Antibody design against a Spongiactinospora ATP-binding protein

The target is an ATP-binding protein from Spongiactinospora, possibly a single domain of it: MNVQYGVRAPWIGGDTSALNWRRSFHGRVDEIGGARDFVGFLLANTRFAEQAEFAVSEFAGNALRHTISGQRGGWFCVHIGMGANGMAISDHGGPRATVCVAVRDLGGSGIPAIEVREGHESRGGLAAIAEFAVTLGCDGSPQRGHLVWAELGLPEAA

The starting antibody Fv, numbered sequentially along each chain: VH: QVQLVQSGAEVKKPGASVKVSCKASGYTLTSYAIHWVRQAPGQGLEWMGWILLQIDLANYTQMFQGRVTMTRDTSISTAYMEVSRLRSDDTAVYYCARFEKLSPGIYELDVWGKGTTVTVSS VL: QSALTQPPSASGSPGQSVTISCTGTSSDIGDDGYVSWYQQHPGKAPKLMIYEDSKRLSGVPDRFSGSKSGNTASLTVSGLQAEDEADYYCSSNTVLPDTVFGGGTKLTVL

A model of the two together, with the target as the first chain:
Amino acid sequence: MNVQYGVRAPWIGGDTSALNWRRSFHGRVDEIGGARDFVGFLLANTRFAEQAEFAVSEFAGNALRHTISGQRGGWFCVHIGMGANGMAISDHGGPRATVCVAVRDLGGSGIPAIEVREGHESRGGLAAIAEFAVTLGCDGSPQRGHLVWAELGLPEAA
Amino acid sequence: QVQLVQSGAEVKKPGASVKVSCKASGYTLTSYAIHWVRQAPGQGLEWMGWILLQIDLANYTQMFQGRVTMTRDTSISTAYMEVSRLRSDDTAVYYCARFEKLSPGIYELDVWGKGTTVTVSS
Amino acid sequence: QSALTQPPSASGSPGQSVTISCTGTSSDIGDDGYVSWYQQHPGKAPKLMIYEDSKRLSGVPDRFSGSKSGNTASLTVSGLQAEDEADYYCSSNTVLPDTVFGGGTKLTVL
């Protein structure tokens, strides 16, 4: 399990070779369903759709619980980035696409959304994401907000 | 009884534009995506793009970048597809189809319009 | 030059079984992607028959079955009937919901 702290999300935020999608949501629990549907639609009919829905739901829930995103007038932003140039060569010689799903929060006081400690209840959700994600990371600060992200890959062999 | 009702056949000259409408009946066009698919005479299905209806977000196949525009008017449950700078090889039947969530992470083109024939000739 | 390869034609006699193949890359069809199948009669819009590799849409007869092995998906029509004469398309979604169709297979009932 590799959690990357202070590392920029792949393909998100200024990578001109990547495809990027984003959508903002009000900082309320009842908006998380729409966030799941957004990533599920964009990744429809792949095993990544369910993984992305789970990851975005956990990231958004953490953003609402632990940052200004969950306060009155707060918001969070869902990102999907895809690397056209970052294709990996599989064991069988074909390129495979990878994707990054992320949630941007508004920061503030408290524990960053991705930071996991032994015994915390949010650890279970992030630990589950770490089991299926190629990489799990966080960029940003309490002052500027965080981008919490998971890279999902299509390896030919596990 | 969900239906997608498309506008009628069009005959156009090369260089013109065509705008096809797709109206949802028995279903409100606010929560799902519409895909557009065309089929030239005697040919297979060719995907053109999709539009997400909750927000005005669309994606097009590379061949149609710069020539196609997909829009929607949710107040009348209608999606639109416009092709500009028509060529004779744009002669085809143009279908709209709704992209429905059947289960978690699974979306399919489960309801199709009857198609709109566009003929491009001099 | 579809990314999904289907035979251009298939045929069988009434009561026989016919299998139509659809071959792509591992990202199109393999363990990470799902395949759908559409039936199209002349002059009609396509109709979704099979999704998620093997699931029949409600109202589709159980003599239509889908399967997948490696990078090849298959549609099998058992107990072939005259009304099964149609074009059949496989499809998948790549990384986005951008739909890729196979070239189509014309099924003839002899």
């Amino acid at each position: 399990m590799n959690v990357q702290y202070g590392v920029r999300a792949p393909w998100i935020g200024g990578d001109t070779s990547a495809l990027n999608w984003r959508r903002s949501f009000h900082g309320r629990v009842d908006e998380i369903g729409g966030a799941r549907d957004f990533v599920g639609f964009l990744l429809a009919n792949t095993r990544f759709a369910e993984q992305a829905e789970f990851a975005v739901s956990e990231f958004a829930g953490n953003a609402l619980r632990h940052t200004i995103s969950g306060q009155r007038g707060g918001w969070f932003c869902v990102h999907i980035g895809m690397g056209a140039n970052g294709m990996a060569i599989s064991d069988h010689g074909g390129p495979r696409a990878t994707v990054c799903v992320a949630v941007r929060d508004l920061g503030g006081s408290g524990i960053p959304a991705i930071e996991v400690r032994e015994g915390h209840e949010s650890r279970g959700g992030l630990a589950a994401i770490a089991e299926f994600a190629v990489t799990l990371g966080c960029d940003g600060s309490p002052q500027r907000g965080h981008l919490v992200w998971a890279e999902l890959g299509l390896p030919e062999a596990a | 009884q969900v239906q997608l009702v498309q506008s009628g056949a069009e005959v156009k000259k090369p260089g013109a534009s065509v705008k096809v409408s797709c109206k949802a009946s028995g279903y409100t066009l606010t929560s799902y995506a519409i895909h557009w698919v065309r089929q030239a005479p005697g040919q297979g299905l060719e995907w053109m793009g999709w539009i997400l209806l909750q927000i005005d977000l669309a994606n097009y196949t590379q061949m149609f970048q710069g020539r196609v525009t997909m829009t929607r008017d949710t107040s009348i449950s209608t999606a639109y597809m416009e092709v500009s700078r028509l060529r004779s090889d744009d002669t085809a039947v143009y279908y709209c189809a709704r992209f429905e969530k059947l289960s978690p992470g699974i979306y399919e083109l489960d309801v199709w319009g009857k198609g709109t024939t566009v003929t491009v000739s001099s | 030059q579809s990314a999904l390869t289907q035979p251009p034609s298939a045929s069988g006699s009434p009561g026989q079984s016919v299998t139509i193949s659809c071959t792509g890359t591992s990202s199109d069809i393999g363990d990470d992607g799902y395949v759908s199948w559409y039936q199209q009669h002349p002059g009609k819009a396509p109709k979704l028959m099979i999704y998620e590799d093997s699931k029949r849409l409600s109202g589709v007869p159980d003599r239509f079955s889908g399967s997948k092995s490696g990078n090849t998906a298959s549609l099998t029509v058992s107990g072939l009937q005259a009304e099964d004469e149609a074009d059949y398309y496989c499809s998948s979604n790549t990384v986005l919901p951008d739909t890729v169709f196979g070239g189509g297979t014309k099924l003839t009932v002899l």

All structures here, and all judgments of whether binding rises, falls or holds, are computed rather than measured.

What happens when heavy Trp50→Val and heavy Glu108→Ser are made in the starting design, our initial baseline?

Predicted affinity falls sharply. Trp50, in CDR-H2, rests against Phe41 on a target helix, while Glu108, in CDR-H3, only grazes target Asn45. The mutant cannot be placed reliably, so its contacts are unknown. Valine may be too small to cover the phenyl ring, though either replacement could be responsible.

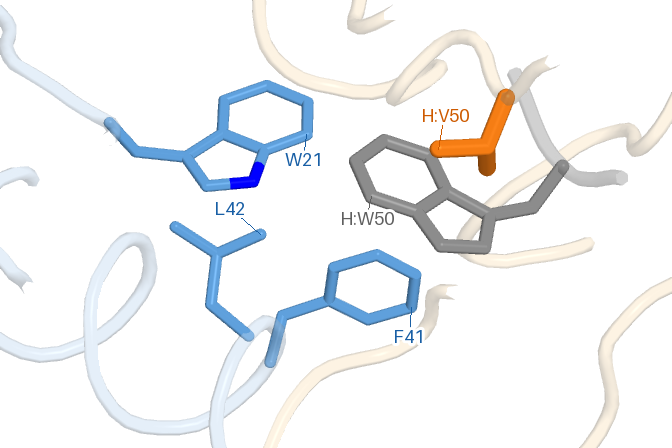
Heavy Trp50→Val near target Trp21, Phe41 and Leu42, with the old side chain gray, the new one orange and target residues blue. The close-ups each come from a single predicted structure, whose polar contacts are dashed; some don't hold up in repeat predictions, and the text doesn't count them.

How does heavy Phe99→Leu fare together with light Asp98→Ala?

This mutant is predicted to bind far more weakly and has no dependable pose. Phe99, in CDR-H3, lies against target Phe41 and Ala44, whereas Asp98, in CDR-L3, makes no lasting target contact. Leucine is hydrophobic but lacks a flat aromatic face, which plausibly matters beside Phe41.

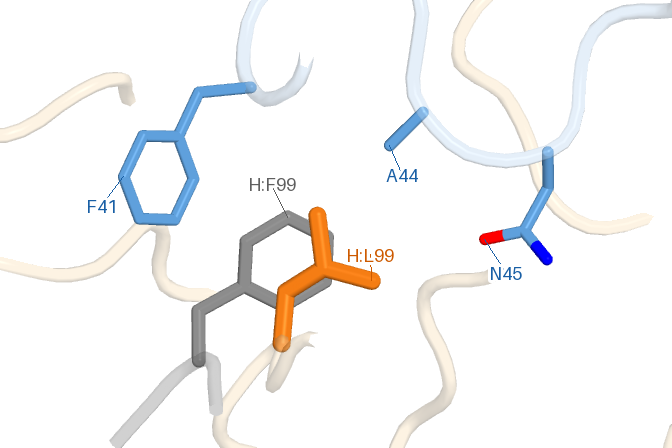
Heavy Phe99→Leu with target Phe41, Ala44 and Asn45.

What about heavy Ala33→Val with heavy Ile106→Val?

The pair is predicted to be strongly deleterious. Ala33, in CDR-H1, also touches target Phe41, and Ile106, in CDR-H3, just brushes Asn45. A branched valine may crowd Phe41 where a methyl group fits, but no trustworthy model of the mutant complex confirms this.

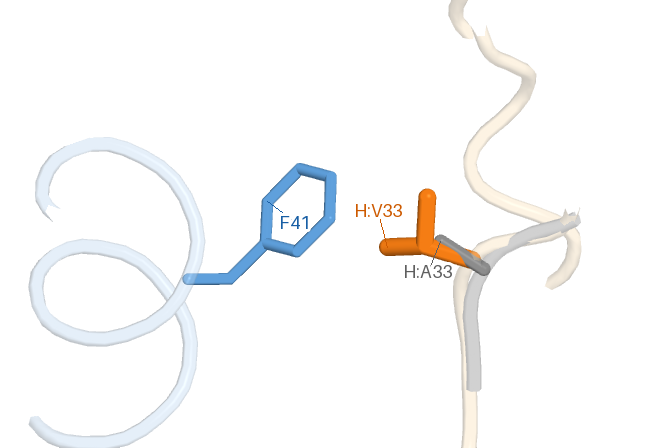
Heavy Ala33→Val beside target Phe41, overlaid on the baseline pose.

What do heavy Gly105→Asn and light Ser26→Lys do?

Predicted affinity drops steeply, and the binding geometry becomes uncertain. Gly105, in CDR-H3, forms a backbone-to-backbone hydrogen bond with Asn45 in a target loop. Ser26, in CDR-L1, has no stable contact. Glycine permits close approaches and unusual backbone angles, so adding a side chain could disrupt that bond.

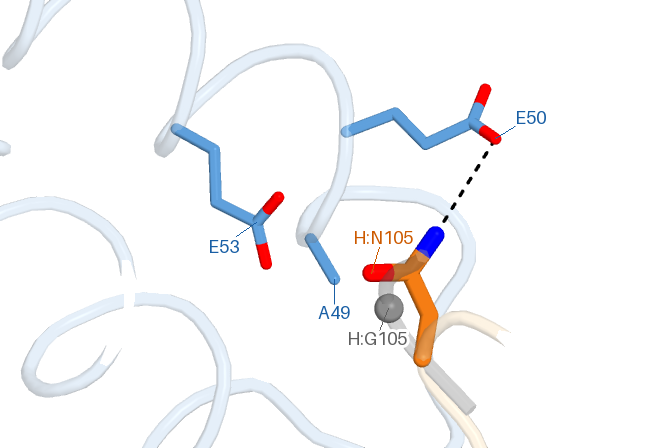
Heavy Gly105→Asn with target Ala49, Glu50 and Glu53.

How does the baseline respond to heavy Gly105→Ser, light Asp32→Glu and light Leu96→Asp?

The combination is computed to be highly unfavorable, with no convincing pose. Besides altering the glycine, it lengthens Asp32 of CDR-L1, which holds target Arg47 through a salt bridge and a backbone hydrogen bond. It also puts a charge where Leu96 of CDR-L3 meets the hydrophobic ring of target Trp21. Any of these could contribute.

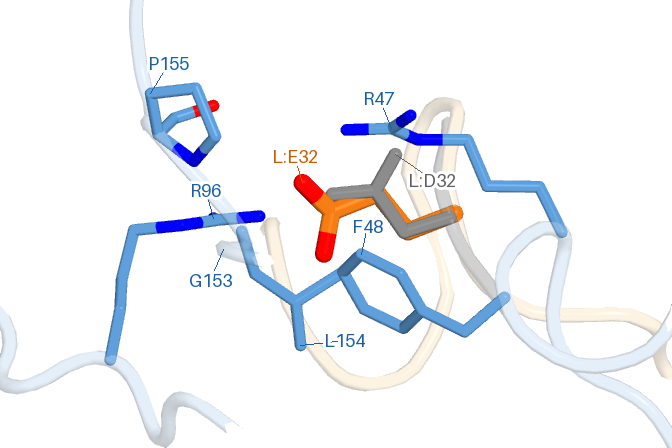
Light Asp32→Glu near target Arg47, Phe48 and Leu154, overlaid on the baseline pose.

What comes of heavy Trp50→Phe, heavy Ile106→Asp and light Tyr34→Thr?

They are predicted to be very harmful, leaving the complex poorly defined. Phenylalanine keeps a ring for target Phe41, but a smaller one, and aspartate brings charge to the fringe of the interface. Tyr34, in CDR-L1, bonds backbone to backbone with target Asn45 and covers Asn45 and Thr46, a surface threonine probably cannot span.

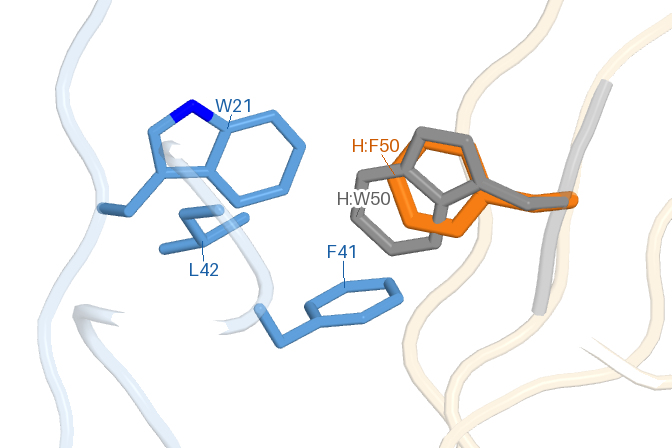
Heavy Trp50→Phe with target Trp21, Phe41 and Leu42, overlaid on the baseline pose.

And heavy Ile55→Val, heavy Gly105→Tyr and light Tyr34→Ala?

The mutant is predicted to bind much more weakly. Ile55, in CDR-H2, leans on Arg23 in a target strand, and valine shortens it. The other replacements add bulk to one partner of target Asn45 and strip the ring from another. Disturbing that loop's grip is a reasonable guess, although no reliable pose emerges.

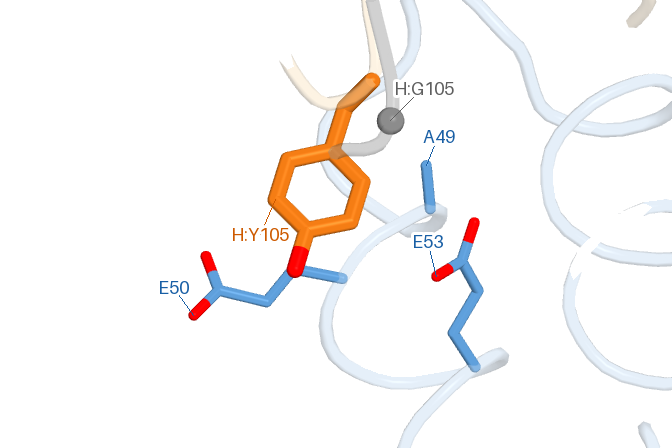
Heavy Gly105→Tyr with target Ala49, Glu50 and Glu53.

What is the effect of heavy Asn59→Leu, heavy Tyr107→Lys and light Gly33→Ala?

Predicted affinity falls a long way, and the placement is unresolved. Asn59, in CDR-H2, has no persistent contact, and Gly33, in CDR-L1, scarcely reaches target Asn45. Tyr107, in CDR-H3, lies across target Gly40, Phe41 and Ala44, with its backbone bonded to Asn45. A charged, flexible lysine seems poorly suited to that nonpolar patch.

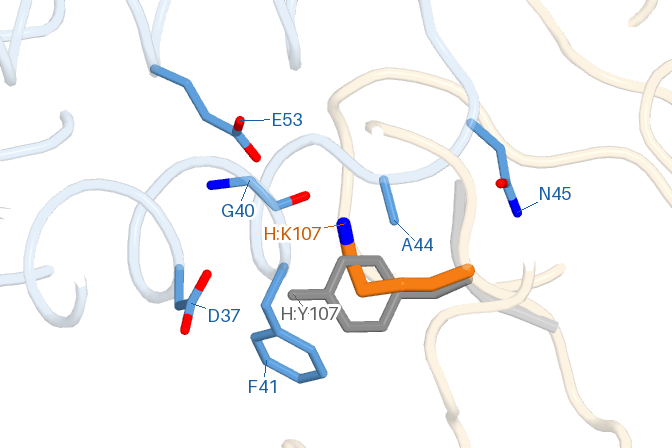
Heavy Tyr107→Lys with target Gly40, Phe41, Ala44 and Asn45, overlaid on the baseline pose.

How do heavy Phe99→Tyr, heavy Gly105→Glu and light Asp32→Asn compare with the baseline?

Together they are computed to be unfavorable, with no well-defined pose. Tyrosine adds a hydroxyl to a ring that contacts target Phe41 and Ala44, and asparagine removes the charge paired with target Arg47. Glutamate at 105 could both hinder the backbone bond and repel nearby target Glu50 and Glu53. These effects cannot be separated.

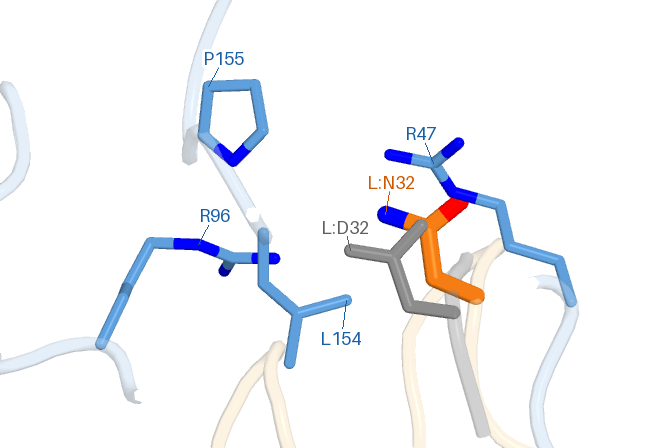
Light Asp32→Asn near target Arg47, Leu154 and Pro155, overlaid on the baseline pose.

What follows from heavy Ile55→Tyr, light Asp32→Ser and light Val95→Ile?

This mutant is predicted to bind more tightly and becomes the baseline. Tyr55 keeps the contact with target Arg23, and aromatic rings generally pair well with arginine. Ser32 gives up both bonds to Arg47 and only skims Asn45 and Thr46, so the salt bridge appears dispensable. In CDR-L3, Val95 hardly reached target Leu42 and Met82, while the longer Ile95 settles against Phe48 and Met82. Added hydrophobic contact may help, but no replacement is tested alone.

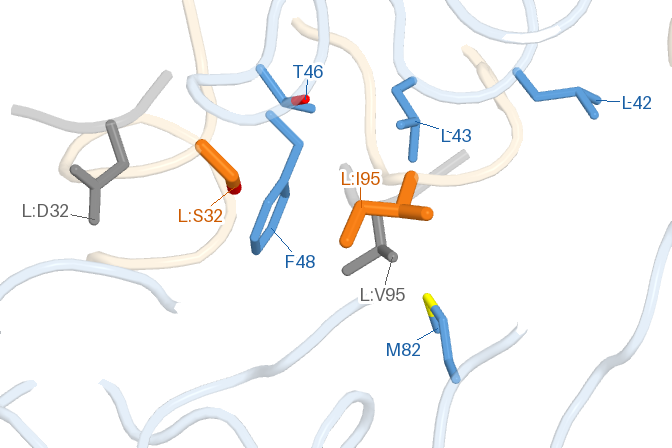
Light Asp32→Ser and Val95→Ile with target Leu42, Thr46, Phe48 and Met82, the old binder overlaid on the new pose.

What do light Ser26→Asp and light Ile95→Arg bring?

Predicted affinity rises, and both carry forward. Position 26 has no steady target contact before or after, and Arg95 loses isoleucine's contacts with Phe48 and Met82, so local contacts do not explain the gain. Elsewhere, heavy Tyr32 now meets target Asp37, heavy Glu108 hydrogen-bonds to Asn45, and light Leu96 moves from Trp21 to Leu43. The benefit may come from this resettling.

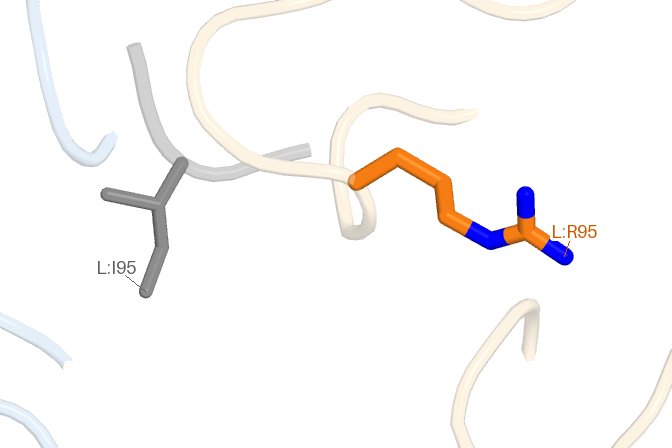
Light Ile95→Arg, the old binder overlaid on the new pose, with no target residue near enough to draw.

How do heavy Pro104→His and heavy Gly105→Met turn out?

They are predicted to be severely deleterious, so the baseline stands. Pro104 sits against target Glu50, next to the glycine that bonds to Asn45. No credible pose is found, but proline and glycine both shape backbones, and replacing them may distort the tip of CDR-H3.

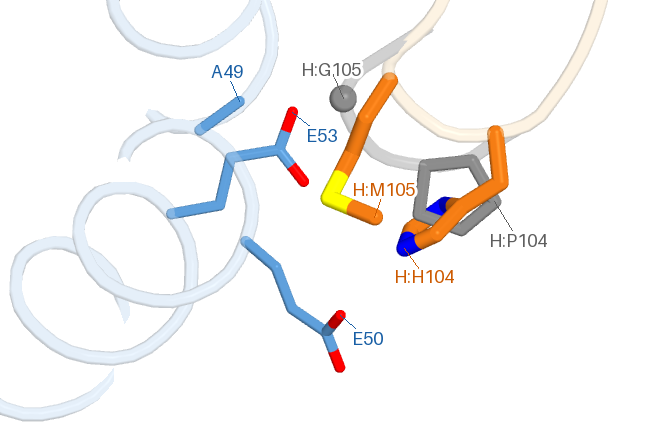
Heavy Pro104→His and Gly105→Met with target Ala49, Glu50 and Glu53.

What about heavy Tyr107→Phe alongside light Leu57→Phe?

The pair is predicted to be beneficial and joins the baseline. Phe107 retains tyrosine's contacts with target Gly40, Phe41 and Ala44 and its backbone bond to Asn45, suggesting that the hydroxyl is unnecessary. Light position 57, in CDR-L2, makes no consistent contact either way. These unchanged contacts leave the improvement unexplained.

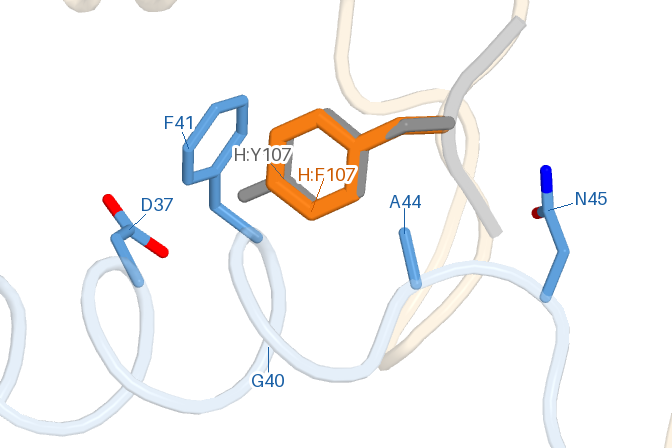
Heavy Tyr107→Phe with target Asp37, Gly40, Phe41, Ala44 and Asn45.

What happens with light Gly33→Phe, light Asn93→Arg and light Arg95→Ile?

The mutant is predicted to bind more tightly, and all three are kept. Gly33 only brushed target Asn45, Thr46 and Arg47, whereas Phe33 presses on Thr46. In CDR-L3, Asn93 touched and hydrogen-bonded to Asn45. Arg93 instead contacts Ala44 and bonds to the backbone of Leu42 and Ala44, plausibly because its long, positive side chain suits carbonyls at a helix end. Ile95 grazes target Met87, where arginine had no steady partner. The credit cannot be divided.

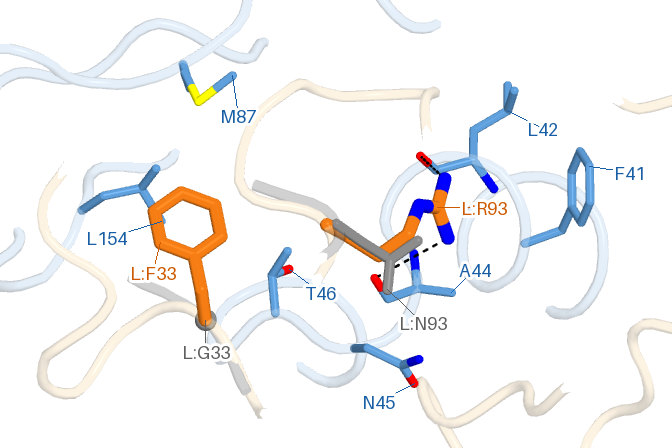
Light Asn93→Arg and Gly33→Phe with target Leu42, Ala44, Asn45 and Thr46.

That mutant is the best overall, predicted to bind far more tightly than the start, with a moderately confident interface. It carries heavy Ile55→Tyr and Tyr107→Phe, and light Ser26→Asp, Asp32→Ser, Gly33→Phe, Leu57→Phe, Asn93→Arg and Val95→Ile.

Its sequence is: VH: QVQLVQSGAEVKKPGASVKVSCKASGYTLTSYAIHWVRQAPGQGLEWMGWILLQYDLANYTQMFQGRVTMTRDTSISTAYMEVSRLRSDDTAVYYCARFEKLSPGIFELDVWGKGTTVTVSS VL: QSALTQPPSASGSPGQSVTISCTGTDSDIGDSFYVSWYQQHPGKAPKLMIYEDSKRFSGVPDRFSGSKSGNTASLTVSGLQAEDEADYYCSSRTILPDTVFGGGTKLTVL

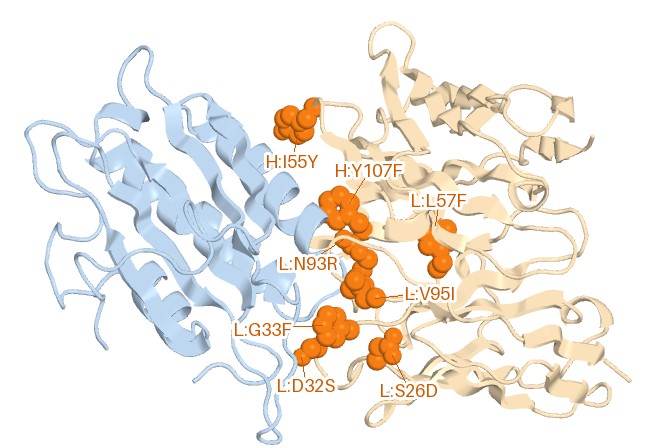
The whole final complex, with the target pale blue, the binder pale orange and side chains that differ from the start as orange spheres.

So what does this target want from a binder?

The predictions favor enclosing target Phe41 with aromatic rings at heavy 50, 99 and 107 and a small alanine at heavy 33. They favor holding the Asn45 loop through backbone bonds from heavy Gly105, heavy Phe107 and light Tyr34, with light Phe33 on Thr46 and light Arg93 reaching the neighboring backbone. Heavy Lys101 supplies a positive charge for target Asp37 and Glu53, heavy Tyr55 covers Arg23, and light Leu96 and Pro97 meet the hydrophobic surface around Trp21, Leu42 and Phe48. Light 32 needs no negative charge, and light 95 tolerates quite different side chains.

The predictions disfavor mutants that shrink heavy Trp50 or light Tyr34, replace heavy Phe99, enlarge heavy Ala33, put charge at heavy 107 or light 96, or give heavy Gly105 a side chain. Each of these came with other replacements, so they are cautions rather than isolated effects.